A minibinder against NrdI and the chemistry of its interface

The starting design is an 89-residue minibinder that lies with its third helix against the protein NrdI from Rhizobium johnstonii.

Target sequence: MGLIVYYSSRSENTHRFVAKLGLRAARIPPSGAAGAFHIREPFVLIVPTYSGDGGKGAVPKQVIRFLNDAENRGHIRGVIAAGNSNFGETYGLAGDVVSQKCQVPYLYRFELLGTEADVANVKHGMERFWTREHL

Starting design: QRFDFGSPEGLKEIARRLRNGEASAEEVKPELSSSGPNSLPDPLLRFLLYAALYAMIDARVERTDAAREAARRALDELEEAIERAEARQ

Co-folded model of the target and the binder:
Amino acid sequence: MGLIVYYSSRSENTHRFVAKLGLRAARIPPSGAAGAFHIREPFVLIVPTYSGDGGKGAVPKQVIRFLNDAENRGHIRGVIAAGNSNFGETYGLAGDVVSQKCQVPYLYRFELLGTEADVANVKHGMERFWTREHL
Amino acid sequence: QRFDFGSPEGLKEIARRLRNGEASAEEVKPELSSSGPNSLPDPLLRFLLYAALYAMIDARVERTDAAREAARRALDELEEAIERAEARQ
Repeated sequence: MGLIVYYSSRSENTHRFVAKLGLRAARIPPSGAAGAFHIREPFVLIVPTYSGDGGKGAVPKQVIRFLNDAENRGHIRGVIAAGNSNFGETYGLAGDVVSQKCQVPYLYRFELLGTEADVANVKHGMERFWTREHL
Repeated sequence: QRFDFGSPEGLKEIARRLRNGEASAEEVKPELSSSGPNSLPDPLLRFLLYAALYAMIDARVERTDAAREAARRALDELEEAIERAEARQ
């Protein structure tokens, strides 16, 4: 089973979602340490979406710093985004940005804490998606 | 031919074409990526379709019996999930 790498703000909403998955996971640290945080195995990223001006700033700064490291970026295999449906067109936009920049699939989108159905879907989907360590 | 991700009928046709070699994973994957995360009738189906597409690419690259069997199983699971999603409509 592959690794979940995730970022979670002070609200801890994404952290709680990831905890419910029960999958192996690693949390991206605060901004000052994010550039020194290295992952050396394939992973799927779970990222919250920030409300940006016209979509700018949708991806948390800490996630950007983490993925700017070419070694980290070389291990990403997909992205899942938490969003807020009140954002309208920018709901889950962080997933679109990461997917495009890293050339990985945008696998799933859920609102805030996610429902129990979201947890079940992501858990089952990850089990099926993770068929090879190296792609 | 375009790919219809929005209905069980369209997804069954995609799976059939993939299984029979009438479409390749490399043809389907970019259109799936362009379709957006809510385009399929059941959100689990997007996961399962990506899983099948990557397994098929691996099978073509590795050319082992194990990789081919994994691709076959991934297609079988996708088809079963499409049928379940259709039954719920």

On that helix, Phe47 sits in a largely nonpolar pocket formed by target Ile80, Leu107, Tyr108, Val122, Gly125, Met126 and Phe129, while the binder's Tyr50 and Tyr54 cover the neighbouring surface around target Pro105. The loop before the helix reaches target Arg109, and the binder's Asp58 and Glu77 form salt bridges with target Arg132 and Arg128, respectively. All structures and binding effects here are computed rather than measured, and may be mistaken.

The first mutant has tyrosine in place of Asn38, valine in place of Tyr50 and leucine in place of Ala51, and the modelled interface deteriorates sharply. Tyr38, in the loop, only grazes target Arg109, as asparagine does. On helix 3, Val50 still meets target Pro105 and Leu107, and Leu51 reaches beyond target Arg128 to Phe129 and His134. The binder shifts, however, and its Leu44 and Phe47 lose target His124 and Val122, respectively. Redistributing bulk along the helix may unseat it, though no single substitution can be blamed.

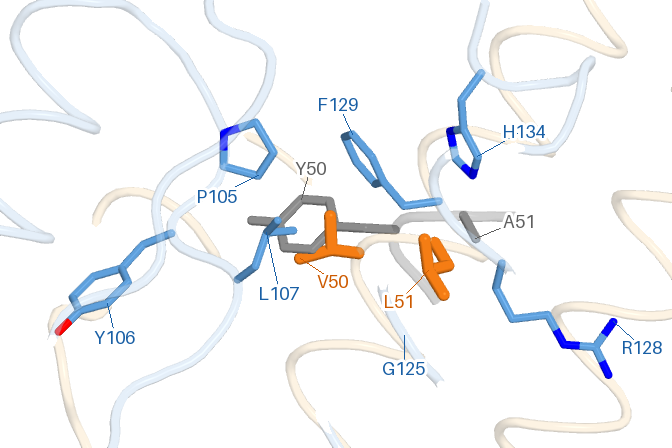
Leucine in place of Ala51 and valine in place of Tyr50, with old side chains gray, new ones orange, and target residues including Pro105, Leu107, Arg128 and Phe129 blue. These views use one predicted model apiece and draw its polar contacts as dashes; the discussion ignores those that don't recur across predictions.

With alanine in place of Phe47, the design underperforms badly in silico. A methyl group cannot fill the pocket that the ring occupies, and no reliable binding geometry emerges. This suggests that the position needs a substantial nonpolar side chain.

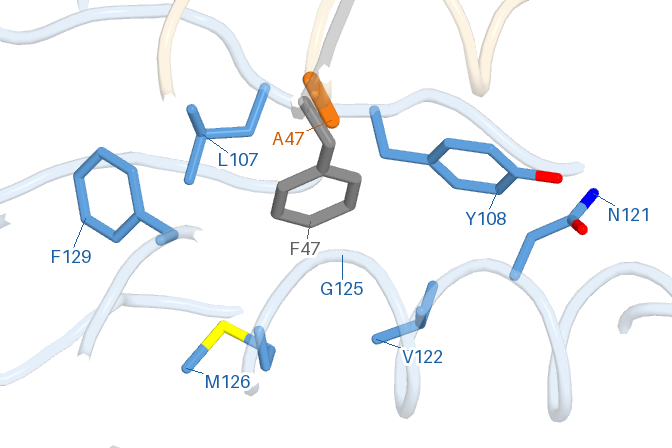
Alanine in place of Phe47, shown with target Leu107, Tyr108, Val122, Met126 and Phe129.

Arginine in place of Tyr50 also makes the modelled interface deteriorate greatly. Tyrosine rests against target Pro105 and Leu107, whereas the mutant cannot be placed with confidence. A flexible, charged side chain is probably a poor partner for this nonpolar patch.

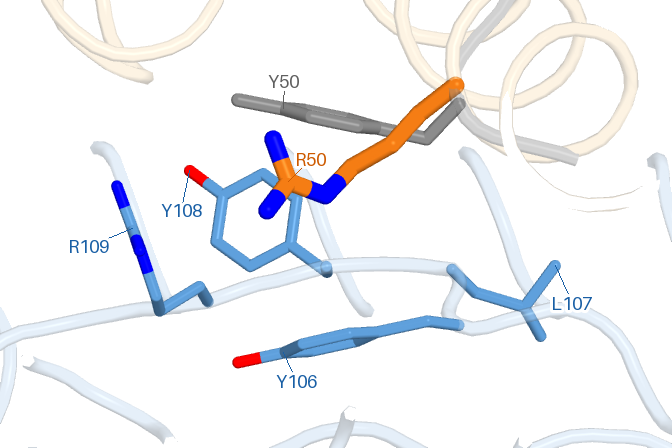
Arginine in place of Tyr50, with the earlier binder overlaid on the new pose beside target Tyr106, Leu107, Tyr108 and Arg109.

A mutant with tyrosine in place of Arg46, on helix 3, underperforms by a wide margin in silico. The arginine donates a hydrogen bond to the backbone of target Tyr106. With tyrosine, the arrangement of the complex is too uncertain for contacts to be read, but a rigid ring may fit poorly here.

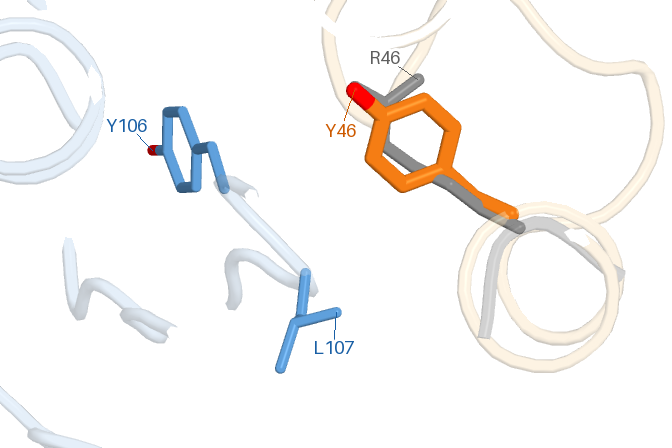
Tyrosine in place of Arg46, shown with target Tyr106 and Leu107.

Combining isoleucine in place of Pro43, tryptophan in place of Phe47 and glutamate in place of Tyr50 causes a large deterioration of the modelled interface. These helix 3 positions originally cover target Tyr108, the pocket and the Pro105 patch, and the mutant has no dependable pose. An oversized ring or a charge on nonpolar surface could be responsible, but the effects cannot be separated.

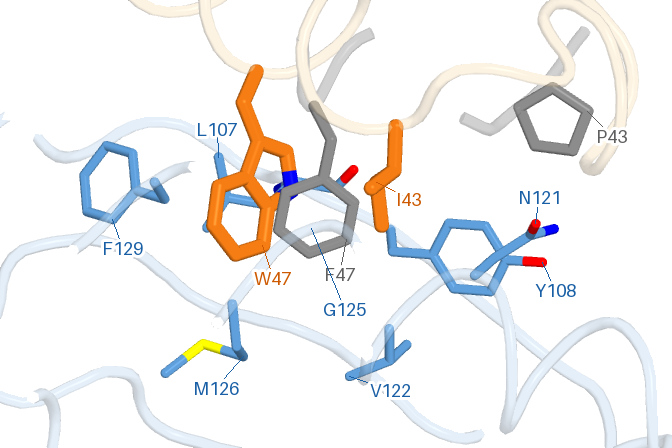
Tryptophan in place of Phe47 and isoleucine in place of Pro43, shown with target Leu107, Tyr108, Asn121 and Met126.

The next mutant carries arginine in place of Leu44, glutamine in place of Phe47 and glycine in place of Tyr54, and it heavily underperforms in silico. In the starting design, Leu44 lies against target Asn121 and His124, and Tyr54 against target Pro105 and Phe129. The mutant finds no convincing placement, plausibly because helix 3 loses so much of its nonpolar face.

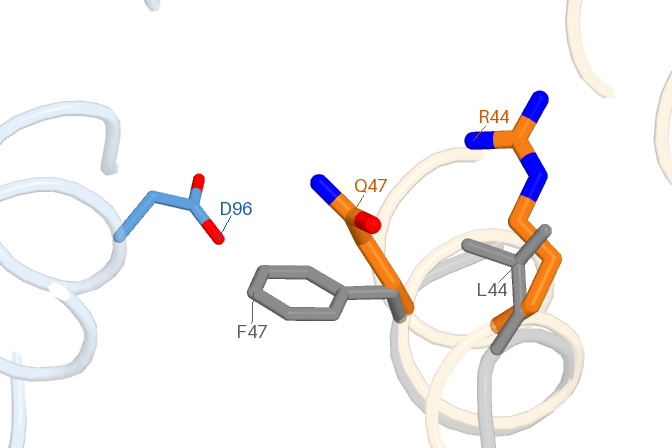
Glutamine in place of Phe47 and arginine in place of Leu44, with the earlier binder overlaid on the new pose and target Asp96 drawn.

With isoleucine in place of Tyr54 alone, the modelled interface deteriorates. Isoleucine keeps target Phe129 but exchanges Pro105 for Glu133, and binder Phe47 loses target Val122. New contacts elsewhere with target Arg132 and His134 evidently do not compensate. The shorter, branched side chain seems unable to span the surface that tyrosine covers.

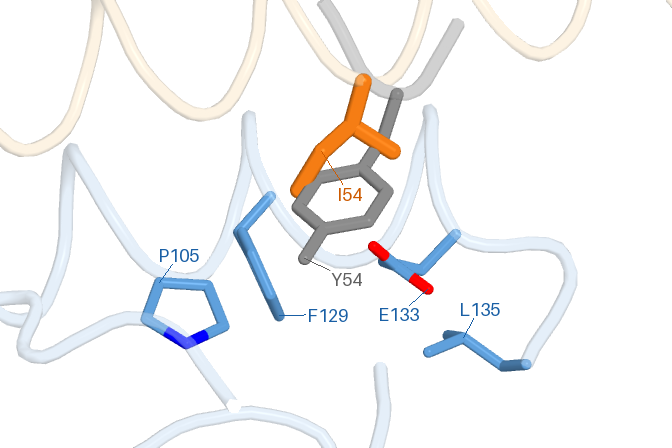
Isoleucine in place of Tyr54, shown with target Pro105, Phe129 and Glu133.

Valine in place of Arg46 leaves performance in silico about level. Nonpolar contact with target Leu107 replaces the hydrogen bond to Tyr106, and among other adjustments binder Asn38 bonds to the backbone of target Arg109. The original hydrogen bond thus appears replaceable, so the result with tyrosine more likely reflects shape or bulk.

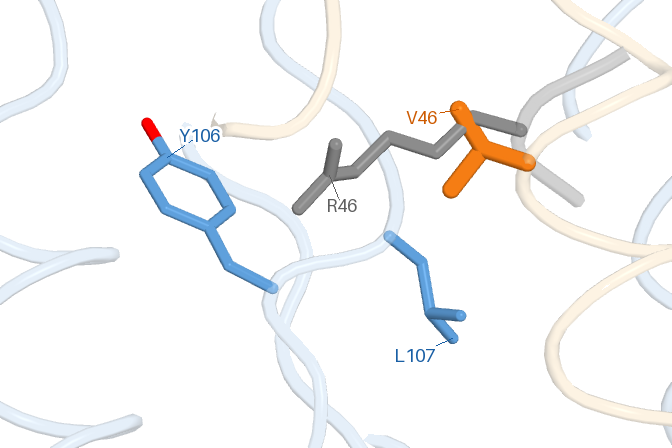
Valine in place of Arg46, beside target Tyr106 and Leu107.

The modelled interface likewise holds steady with leucine in place of Pro43. Leucine touches target Arg109 as well as Tyr108, but binder Pro37 loses target Tyr106, and target His124 passes from binder Leu44 to Leu48. Gains and losses may simply cancel, and the starting design remains the current lead.

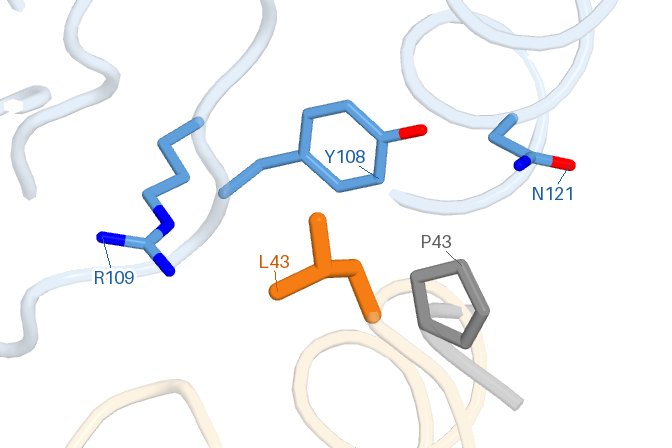
Leucine in place of Pro43, shown with target Tyr108, Arg109 and Asn121.

With asparagine in place of Glu62, on helix 3, the modelled interface improves slightly. The glutamate has no persistent contact with the target, and the asparagine only brushes target Arg132, so the contacts do little to explain the gain. This mutant becomes the current lead.

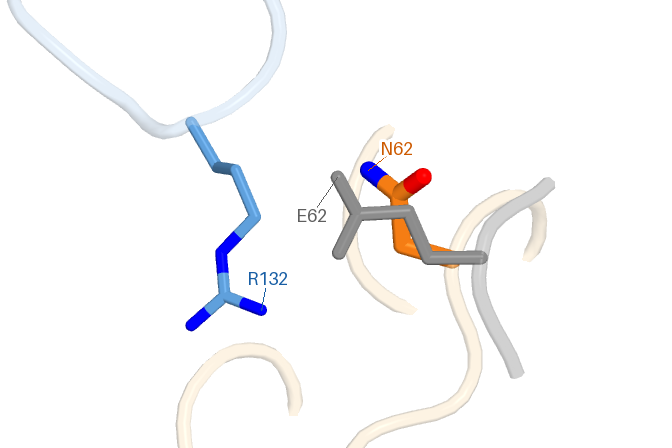
Asparagine in place of Glu62, near target Arg132.

Adding methionine in place of Phe47 gives a mutant that outperforms the current lead in silico. Methionine retains target Leu107, Tyr108, Val122, Gly125 and Met126, although it no longer reaches Ile80 or Phe129. Its flexible, nonpolar chain may settle into the pocket more comfortably despite touching less of it. The current lead now carries Met47 and Asn62.

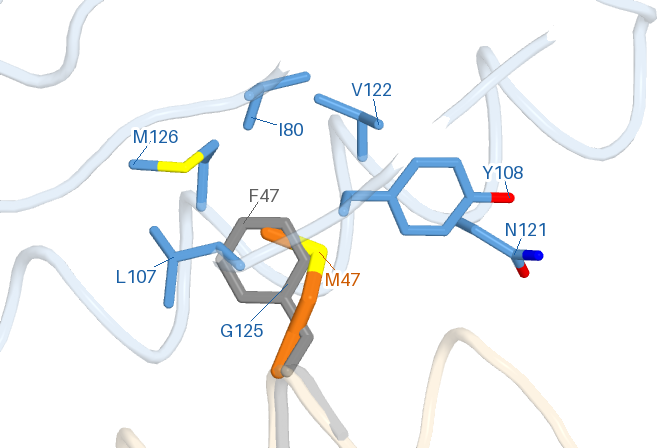
Methionine in place of Phe47, among target Ile80, Leu107, Tyr108, Val122 and Met126.

Serine in place of Pro37, phenylalanine in place of Tyr50 and glycine in place of Tyr54 together make the modelled interface deteriorate severely. In the loop, Ser37 keeps proline's contacts and adds hydrogen bonds to target Asp96 and Arg109, while Phe50 still covers target Pro105 and Leu107. Gly54, however, gives up target Pro105 and Phe129, and binder Leu44, Met47 and Leu48 all lose some packing. Replacing a ring with helix-weakening glycine is a plausible cause, though it is not tested alone.

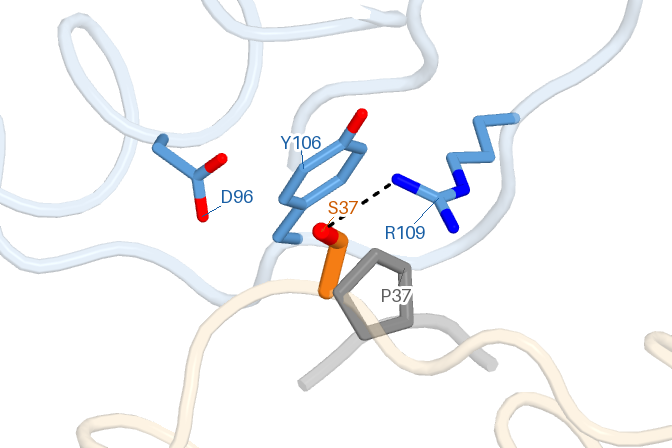
Serine in place of Pro37, shown with target Asp96, Tyr106 and Arg109.

A mutant with isoleucine in place of Leu32, aspartate in place of Pro41 and phenylalanine in place of Tyr50 greatly underperforms in silico. Binder positions 32, in helix 2, and 41, in the loop, make no lasting target contact before or after, and Phe50 keeps tyrosine's partners. The contacts do not explain the result; an altered binder conformation or the missing hydroxyl could contribute.

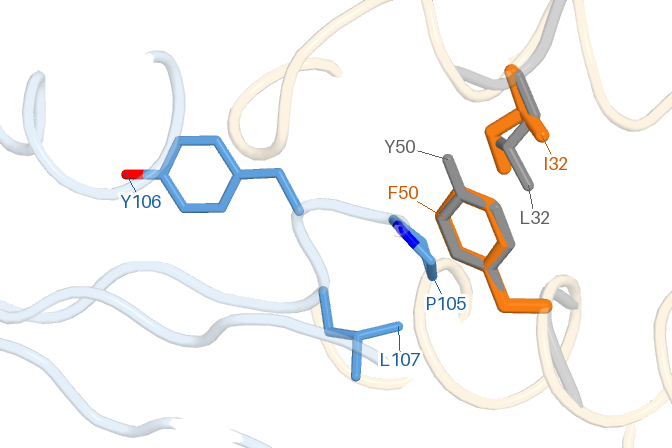
Phenylalanine in place of Tyr50 and isoleucine in place of Leu32, shown with target Pro105, Tyr106 and Leu107.

With alanine in place of Asn38, arginine in place of Leu44 and glycine in place of Tyr54, the modelled interface again deteriorates sharply. Ala38 loses the glancing contact with target Arg109, Arg44 keeps target Asn121 but not His124, and Gly54 merely skims the end of the target chain. Binder Met47 also loses target Val122 and Met126, which suggests that seating in the pocket depends on the surrounding residues.

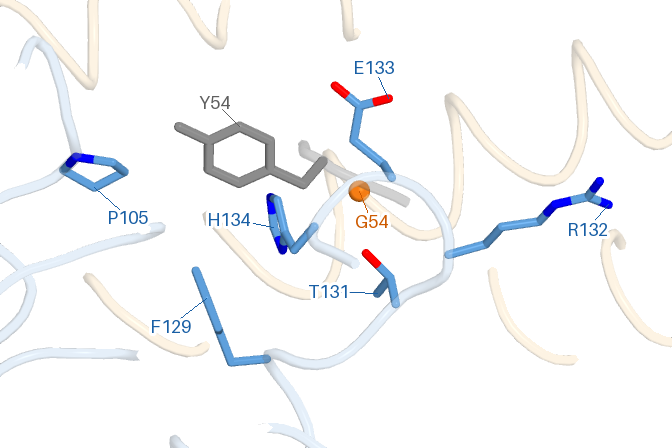
Glycine in place of Tyr54, shown with target Pro105, Phe129, Thr131, Glu133 and His134.

Phenylalanine in place of Met47, methionine in place of Tyr54 and aspartate in place of Glu77 yield a mutant that underperforms substantially in silico. The restored Phe47 misses target Val122 and does not regain Ile80 or Phe129. Yet Met54 preserves tyrosine's partners, and Asp77, on helix 4, pairs with target Arg132 as well as Arg128. Incomplete filling of the pocket or loss of the ring at binder position 54 may matter, but neither is isolated.

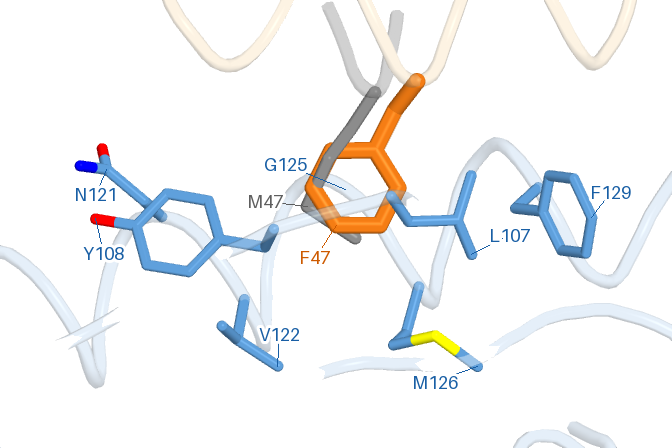
Phenylalanine in place of Met47, shown with target Leu107, Tyr108, Gly125 and Met126.

Phenylalanine in place of Pro37 performs about the same as the current lead in silico, and is not kept. The ring adds target Leu107 and Tyr108 to proline's contacts with Tyr106 and Arg109. Broader coverage by this loop residue apparently brings little net benefit.

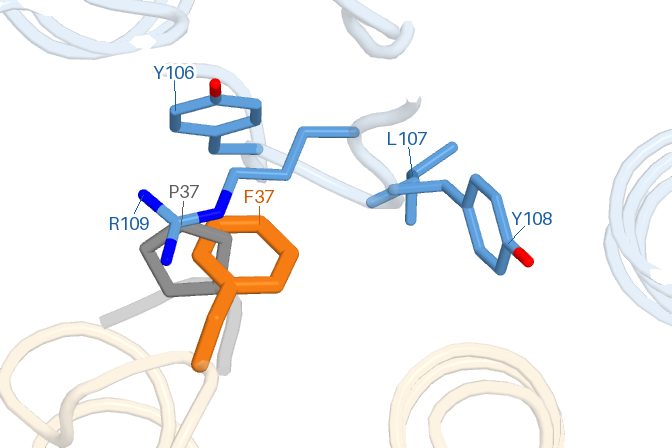
Phenylalanine in place of Pro37, beside target Tyr106, Leu107, Tyr108 and Arg109.

With aspartate in place of Asn38, phenylalanine in place of Met47 and aspartate in place of Glu77, the modelled interface improves slightly, and the mutant becomes the current lead. Asp38 turns a marginal contact with target Arg109 into a salt bridge. Phe47 regains target Ile80 and Phe129, and Asp77 keeps the salt bridge to target Arg128 while adding a hydrogen bond to His124. Credit cannot be divided among them. The same Phe47 and Asp77 fare far worse alongside Met54 and Asn38, which points to the value of Tyr54, Asp38 or both.

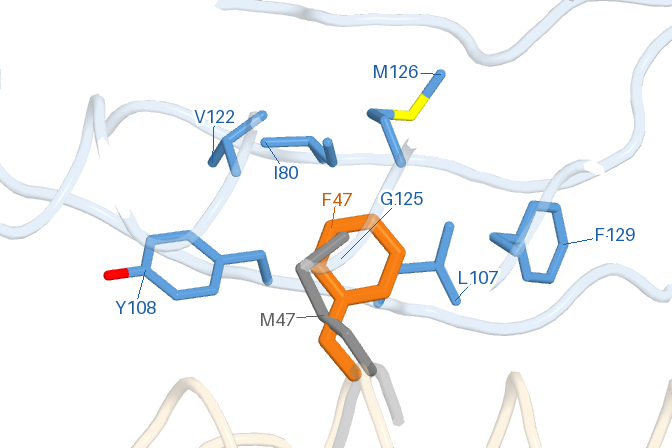
Phenylalanine in place of Met47, among target Ile80, Leu107, Tyr108, Val122, Met126 and Phe129.

This mutant is the best design overall and far outperforms the starting design in silico. It differs from it by Asp38, Asn62 and Asp77, with position 47 back at phenylalanine.

Final design: QRFDFGSPEGLKEIARRLRNGEASAEEVKPELSSSGPDSLPDPLLRFLLYAALYAMIDARVNRTDAAREAARRALDDLEEAIERAEARQ

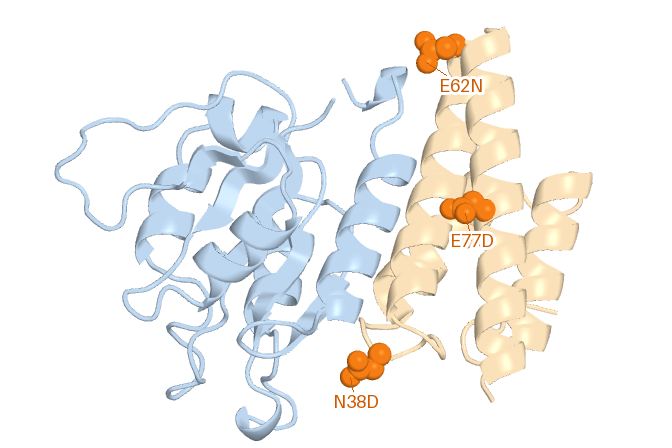
The whole final complex, with the target pale blue, the binder pale orange and the side chains that differ from the start as orange spheres.

Against NrdI, the predictions favor a helix that places a sizeable nonpolar side chain, phenylalanine or methionine, at binder position 47, in the pocket lined by target Leu107, Tyr108, Val122 and Met126. They favor tyrosines at binder positions 50 and 54, covering target Pro105, Leu107 and Phe129. Every mutant that changes either tyrosine underperforms, although most carry other substitutions too. Leucine at binder position 44 accompanies all the leading designs, but its contribution is never isolated.

Around this core, the predictions favor short acidic or polar binder side chains: Asp38 facing target Arg109, Asp77 facing target His124 and Arg128, and Asn62, which hydrogen bonds to target Glu133 in the final model. The associated gains are slight, and the aspartates are supported only in combination. Binder positions 37, 43 and 46 tolerate phenylalanine, leucine and valine, respectively, without clear benefit. The choices most clearly disfavored in the binder are alanine at 47, arginine at 50, tyrosine at 46 and, less severely, isoleucine at 54, along with combinations that strip position 54 to glycine.